The target is a RelE family toxin from a type II toxin-antitoxin system of Pyxidicoccus, with this sequence: MHPGRIFISQSAEFQLKRLPEDVRLHIETHLENLAAALEQGSPEQLLARLQREDDGFVANVGAALIFFSVDANLRALTVQRLVQVDVQQGGSSR

The site is mostly helical, running from E21 to A37 and taking in L46, with loop residues from both ends of the chain alongside. Its surface mixes acidic, basic, polar and hydrophobic side chains.

The binder is a 121-residue nanobody, initially with no reliable placement on the toxin. Its starting sequence is: EVQLVESGGGLVQPGGSLRLSCAASGSTSGVSVKAWYRQAPGKGRELVAGILRSGRTRYADSVKGRFTISRDNAKNTLYLQMNSLRPEDTAVYYCAFGTDTLTRPNWYSYWGQGTLVTVSS

Co-folded model of the target and the binder:
């Protein structure tokens, strides 16, 4: 199964290059799974399950918050920015 | 459930090569990432290399150009070719398979028991 279309903004690309390779691997894994779900199913049903934030969506993947948008017509997602979570606090995920 | 068994570790001189194998048994239908981790004495576990379901690979900077991760999906086996080994590569190497959900990414991984690699003259 091929992932759908994943686009990464210049800001997000720069942020990704600064992350540990372990964190990058998990982020890319999550993005590929989202893109595959967007390709295969109903965009509306998928989007209803995702955590919304402002004009888009957010996912917590390990030590990073990933902010992204989805184009339901193109079945594509765009990573807009990432925010690294505070590394001195014990991790929690939701 | 997935069970992972590593093999191929041993004692090797600096500059030598080893090939690690990880045989997986059980259902891997939910596995989205496969990786090699290592842990040297007194240190934390660190990523060595990973391969995504798509085939895209990632490597730690310390091994880039020297190690190659690969897989054989038909044999349900993950490999790590380690070339130009150095004493600092001495560690227990672990195979890990990870899963991920669409709405709650989790970091759960299946882990093998490890295989010791010692690089010493």

All structures and outcomes here are computed, and no experiment supports them. Each candidate is made from the incumbent, the best design so far, and compared with it. Mutations are always in the binder.

The binder with G50D is a weaker predicted hit than the starting design. The mutation puts a carboxylate at a CDR2 position that had no side chain. Neither version docks convincingly, so contacts cannot explain the difference.

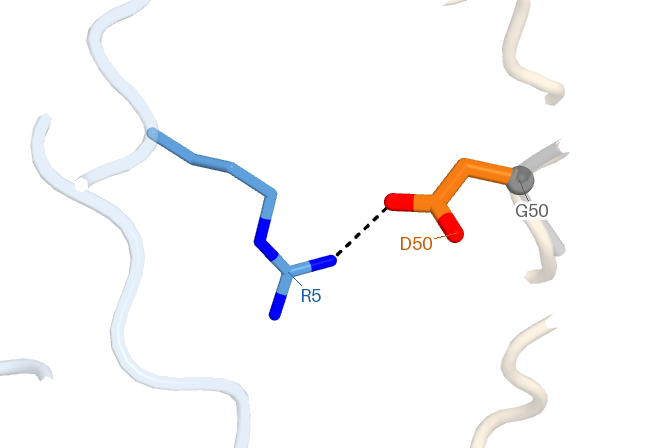
G50D with target R5, the old binder laid onto the new pose; the old side chain is gray, the new orange and target residues blue. These views use one predicted model apiece and draw its polar contacts as dashes; a bond that most other predictions lack is treated as absent in the text.

Predicted affinity after L52K stands below that of the starting design. A hydrophobic CDR2 side chain becomes a flexible, positively charged one, again with no dependable pose to interpret. The starting design remains the incumbent.

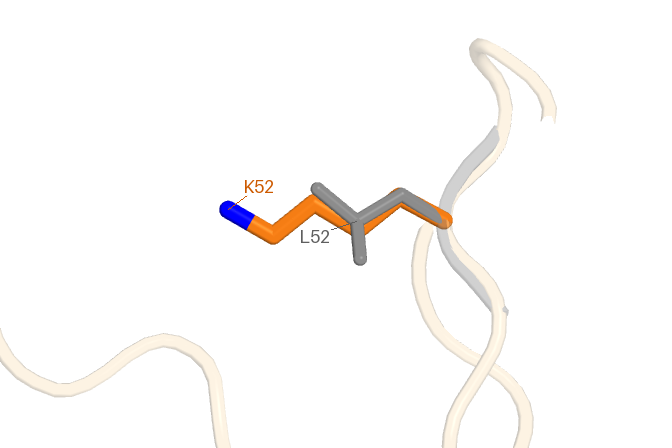
L52K, the old binder laid onto the new pose, with no target residue near enough to draw.

Per the model, R58L+P105N probably boosts affinity greatly. The nanobody now takes a defined position, with L58 in CDR2 resting against target E21, R24 and L25, while N105 in CDR3 makes no lasting contact. Leucine plausibly suits target L25 and the aliphatic stems of its charged neighbours, whereas arginine could be repelled by R24. Losing the proline may also let CDR3 rearrange, so neither mutation can take sole credit. Both carry forward in the new incumbent.

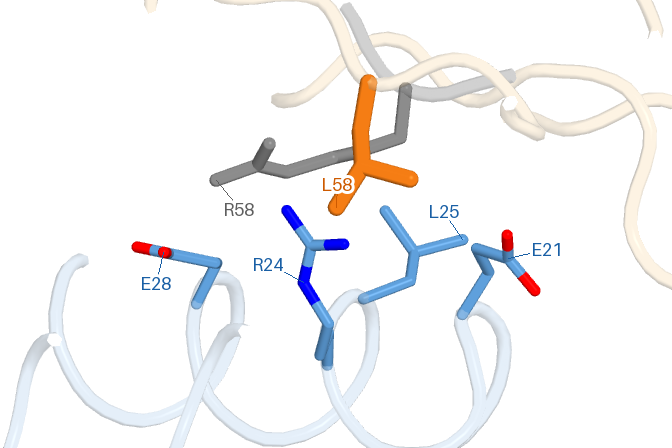
R58L with target E21, R24, L25 and E28.

The candidate with S32G+D100Y is a far weaker predicted hit than the incumbent. Binder S32 in CDR1 hydrogen-bonds to target N33, and D100 in CDR3 bonds to both H30 and N33. Glycine removes the hydroxyl and tyrosine replaces a compact carboxylate with a bulky ring. The pose becomes unreliable, and either change could be disrupting this polar cluster.

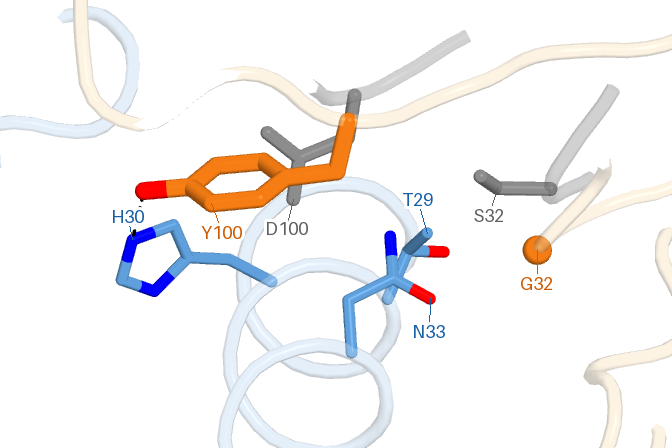
S32G+D100Y with target T29, H30 and N33.

Computed affinity after R56K+L58F stands far below the incumbent's. Binder R56 forms salt bridges with target E28 and E32, and L58 covers the patch around L25, but the mutant has no settled placement. Lysine may span the glutamates less well than a broad guanidinium group, or phenylalanine may crowd the patch.

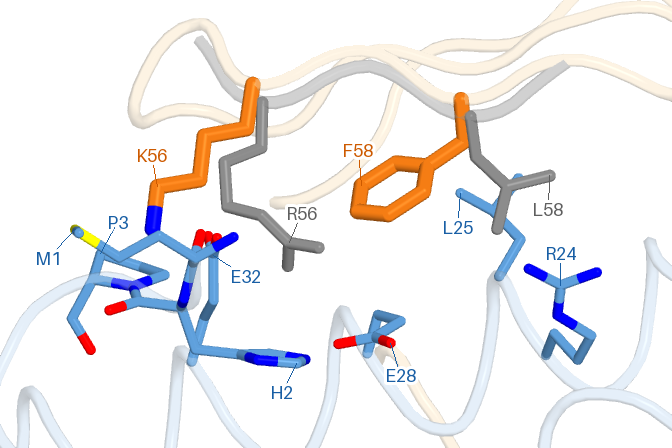
R56K+L58F laid onto the earlier pose, with target residues including R24, L25, E28 and E32.

Per the model, R56Y+D100N probably lowers affinity sharply. Binder R56 loses the charge it offers target E28 and E32, D100 loses the charge it presents to H30 and N33, and docking becomes uncertain. Weaker electrostatic pairing is a reasonable explanation, though each mutation's share is unknown.

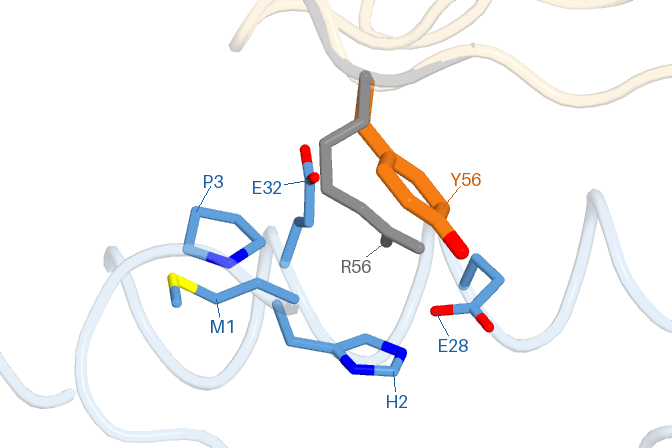
R56Y laid onto the earlier pose, with target M1, H2, P3, E28 and E32.

With L102M+W107Y, the binder is expected to be a much weaker hit than the incumbent. In CDR3, L102 lies against target N33 and L34, and W107 against H26 and T29. No trustworthy pose survives the pair. Methionine is more flexible than leucine and tyrosine has less ring surface than tryptophan, so either could loosen the loop's fit.

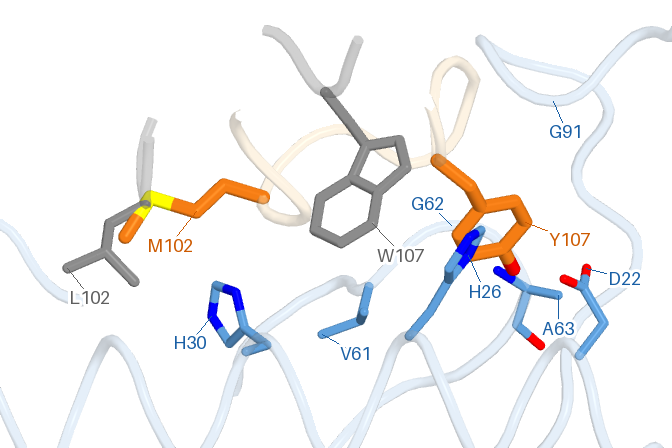
L102M+W107Y laid onto the earlier pose, with target residues including D22, H26 and H30.

Modelled affinity after R56V+D100S falls far below that of the incumbent. Valine is too short to copy arginine's reach toward target E28 and E32 and has no charge, while serine offers H30 and N33 only a hydroxyl. The nanobody again loses its defined position, suggesting that at least one of these charged binder residues matters greatly.

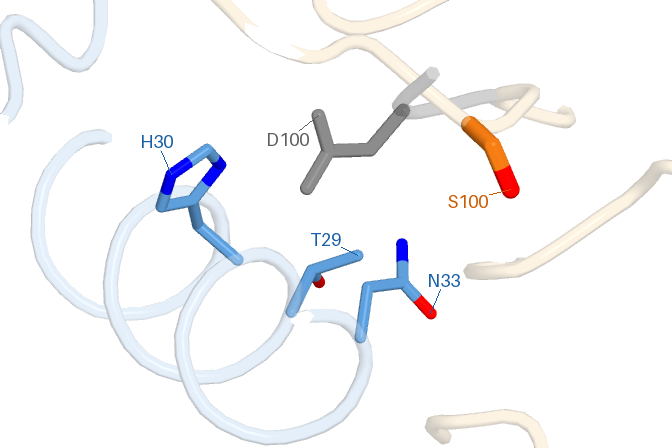
D100S laid onto the earlier pose, with target T29, H30 and N33.

The model indicates that G50F+L52F probably cuts affinity severely. In the incumbent, G50 just grazes target L25, while L52 sits over L25, E28, T29 and E32. The mutant cannot be placed with confidence. Two new rings so close together in CDR2 may overfill the space against the helix, but this pair does not show whether either would fit alone.

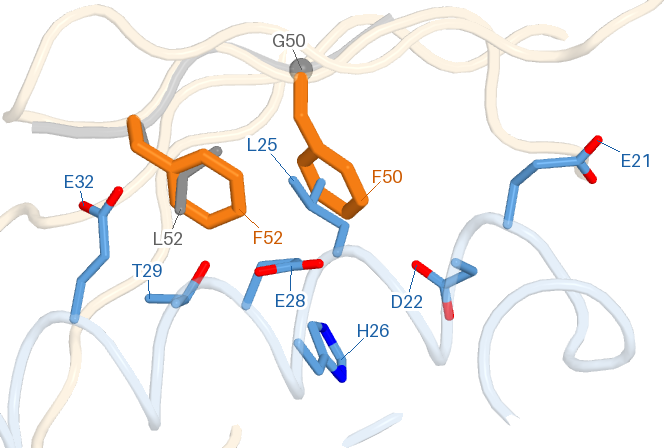
G50F+L52F laid onto the earlier pose, with target residues including L25, E28, T29 and E32.

The binder with L102V is a far weaker predicted hit than the incumbent. Valine keeps leucine's contacts with target N33 and L34 and adds L46, so the list of partners does not explain the loss. A shorter side chain, branched next to the backbone, may force CDR3 to sit less comfortably.

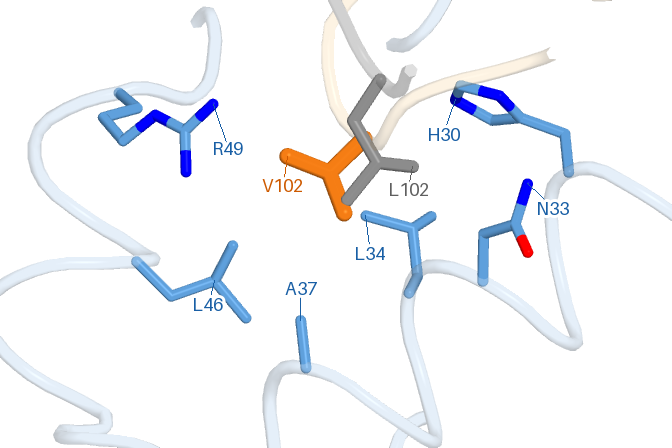
L102V with target H30, N33, L34, A37, L46 and R49.

Predicted affinity after R104K+N106S stands above that of the incumbent. Neither CDR3 position touches the target consistently, before or after, but binder T101 gains a backbone hydrogen bond to target R49. The benefit may therefore come indirectly through loop shape, and it cannot be assigned to one mutation. Both join R58L+P105N in the new incumbent.

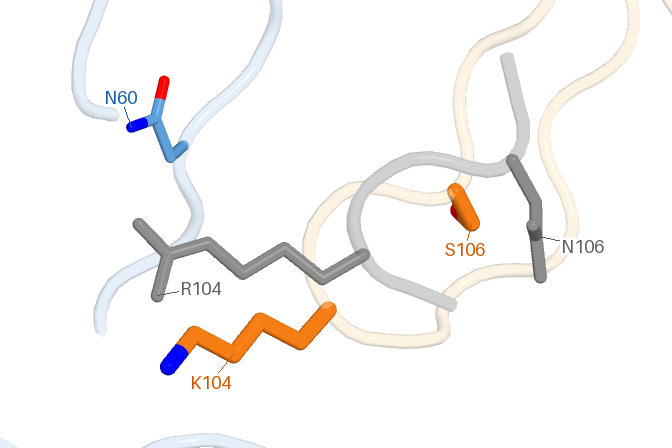
R104K+N106S with target N60.

Per the model, D100N probably lowers affinity by a wide margin. Aspartate rests on target H30, hydrogen-bonds to it and makes a backbone hydrogen bond to N33, whereas asparagine only brushes them. Binder L52 picks up target L25, but T101 loses R49 and L102 loses H30. Since the two side chains are nearly the same size, the carboxylate's charge or hydrogen-bond accepting pattern seems to be what counts.

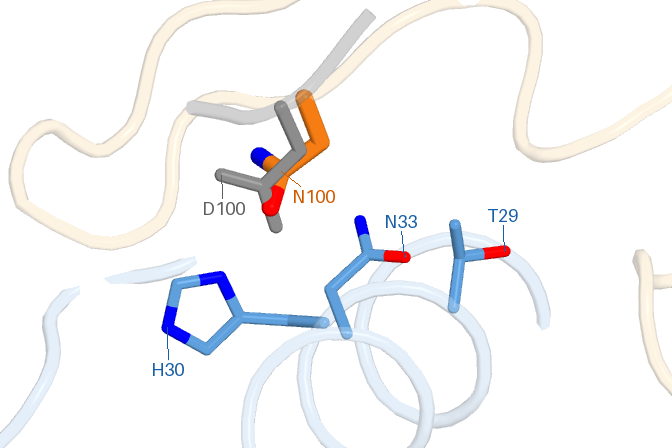
D100N with target T29, H30 and N33.

The candidate with D100S is computed to be a much weaker hit than the incumbent. Serine retains the backbone bond to target N33 but gives up H30. Binder S32 also loses its bond to N33, T101 its bond to R49, and L102 its contact with H30. These wider losses suggest that aspartate helps hold the surrounding interface in place.

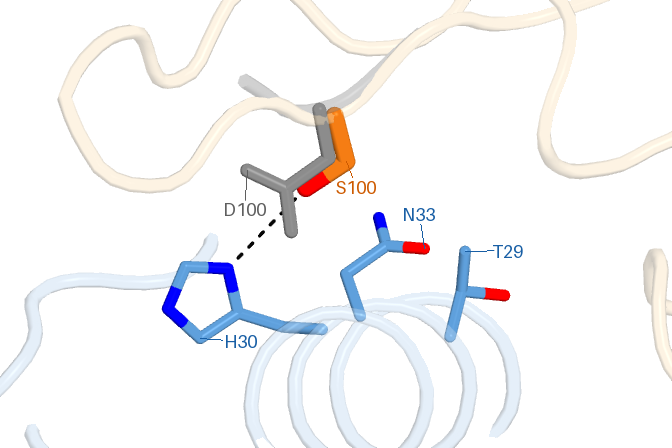
D100S with target T29, H30 and N33.

Expected affinity after L102I stands below the incumbent's. Leucine contacts target H30, N33 and L34; isoleucine keeps only L34 of these and adds L46, and the bond from binder T101 to target R49 disappears. As with valine, branching next to the backbone may shift the loop, and reaching L46 does not compensate.

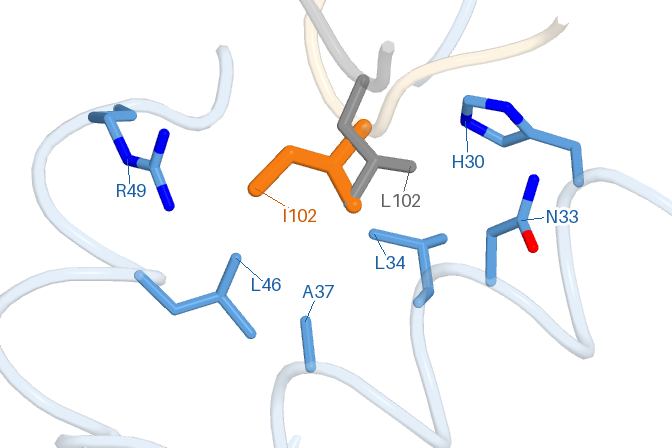
L102I with target H30, N33, L34, A37, L46 and R49.

According to the model, L52F probably boosts affinity. Phenylalanine keeps the contacts with target E28, T29 and E32 and extends to L25, which leucine misses in this incumbent. Broader coverage of the helix apparently outweighs binder T101 losing R49 and L102 losing H30. This points to G50F as the likelier problem in G50F+L52F, although CDR3 has changed since then. L52F carries forward.

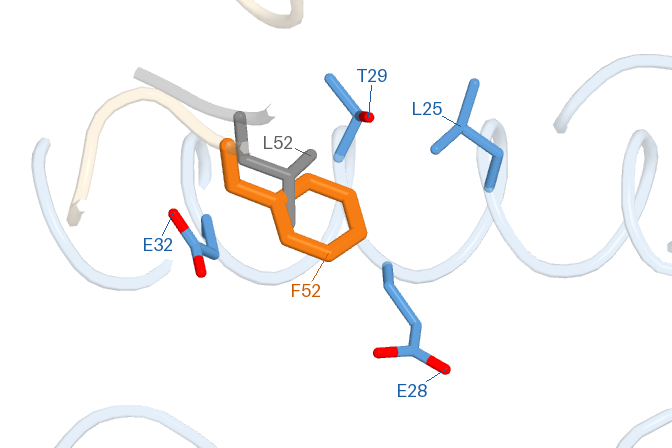
L52F with target L25, E28, T29 and E32.

The binder with F52Y is a far weaker predicted hit than the new incumbent. Phenylalanine spans target L25, E28, T29 and E32, yet adding a hydroxyl leaves no credible pose. The tip of the ring may lack room, or the hydroxyl may be buried without a hydrogen-bond partner.

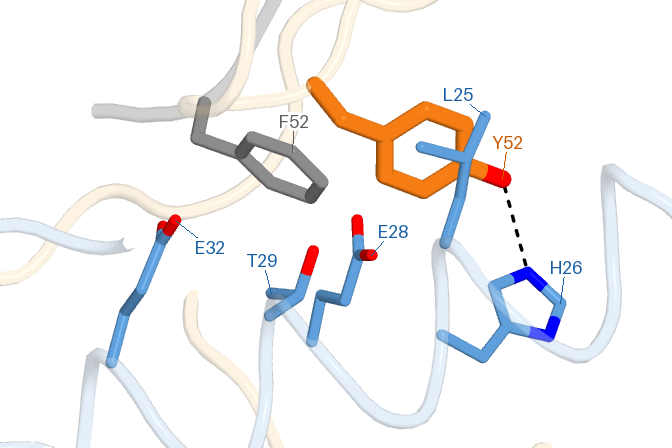
F52Y with target L25, H26, E28, T29 and E32.

Computed affinity after L102S stands far below that of the incumbent. Leucine's packing against target N33 and L34 gives way to a glancing touch on H30. A small polar side chain presumably cannot supply the hydrophobic bulk that L34 favors.

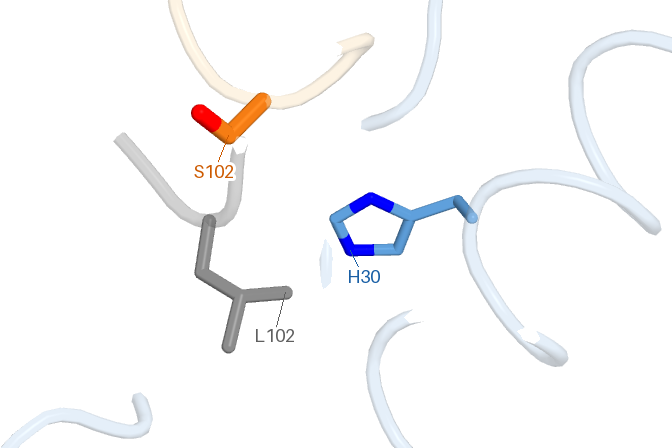
L102S with target H30, the old binder laid onto the new pose.

Per the model, K34M+L102V probably lowers affinity steeply. Binder position 34 in CDR1 has no persistent target contact as lysine or methionine. V102 again adds target L46 to N33 and L34, and binder S54 gains a contact with P3, none of which accounts for the drop. L102V alone was similarly costly, making it the likelier cause and leaving the effect of K34M unresolved.

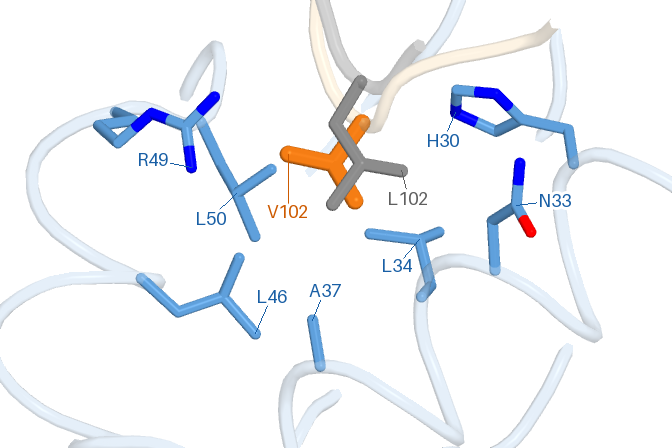
L102V with target residues including N33, L34 and L46.

The best design overall is L52F+R58L+R104K+P105N+N106S. It is predicted to bind far better than the start, with moderate confidence in its interface. Its sequence is: EVQLVESGGGLVQPGGSLRLSCAASGSTSGVSVKAWYRQAPGKGRELVAGIFRSGRTLYADSVKGRFTISRDNAKNTLYLQMNSLRPEDTAVYYCAFGTDTLTKNSWYSYWGQGTLVTVSS

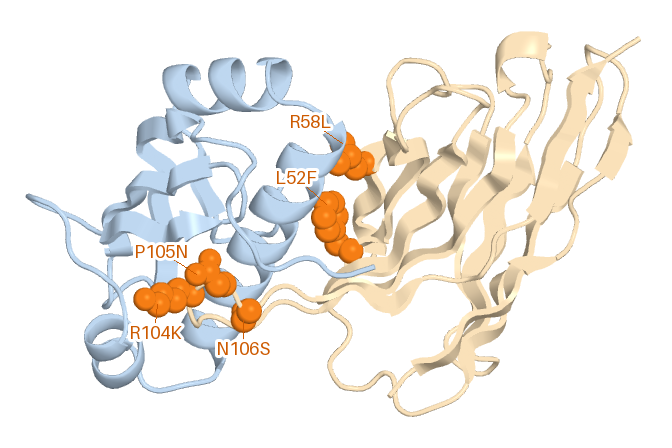
The whole final complex, with the target pale blue, the binder pale orange and side chains that differ from the start as orange spheres.

The predictions favor a binder that covers the helix around target L25 and T29 with nonpolar side chains and places matching charges beside them. In CDR2, that means phenylalanine at 52, leucine at 58 and arginine at 56 facing target E28 and E32, though the evidence for 56 and 58 comes only from paired mutations. In CDR3, the clearest preferences are aspartate at 100 for target H30 and N33, and leucine at 102 for N33 and L34. Binder S32 bonds to target N33 and W107 lies on H26 and T29, so both are worth keeping, although neither is tested alone. The same holds for the unmutated framework residues Y37 and L47 near target D22. Binder K104, N105 and S106 accompany the gains without steady contacts, possibly by shaping the loop.

The predictions disfavor neutralizing binder position 100, putting a beta-branched or small polar residue at 102, and placing tyrosine or lysine at 52. More tentatively, they also argue against replacing R56 or adding bulk or charge at G50. Touching an extra target residue, as the variants that reach L46 do, is not enough to improve predicted binding.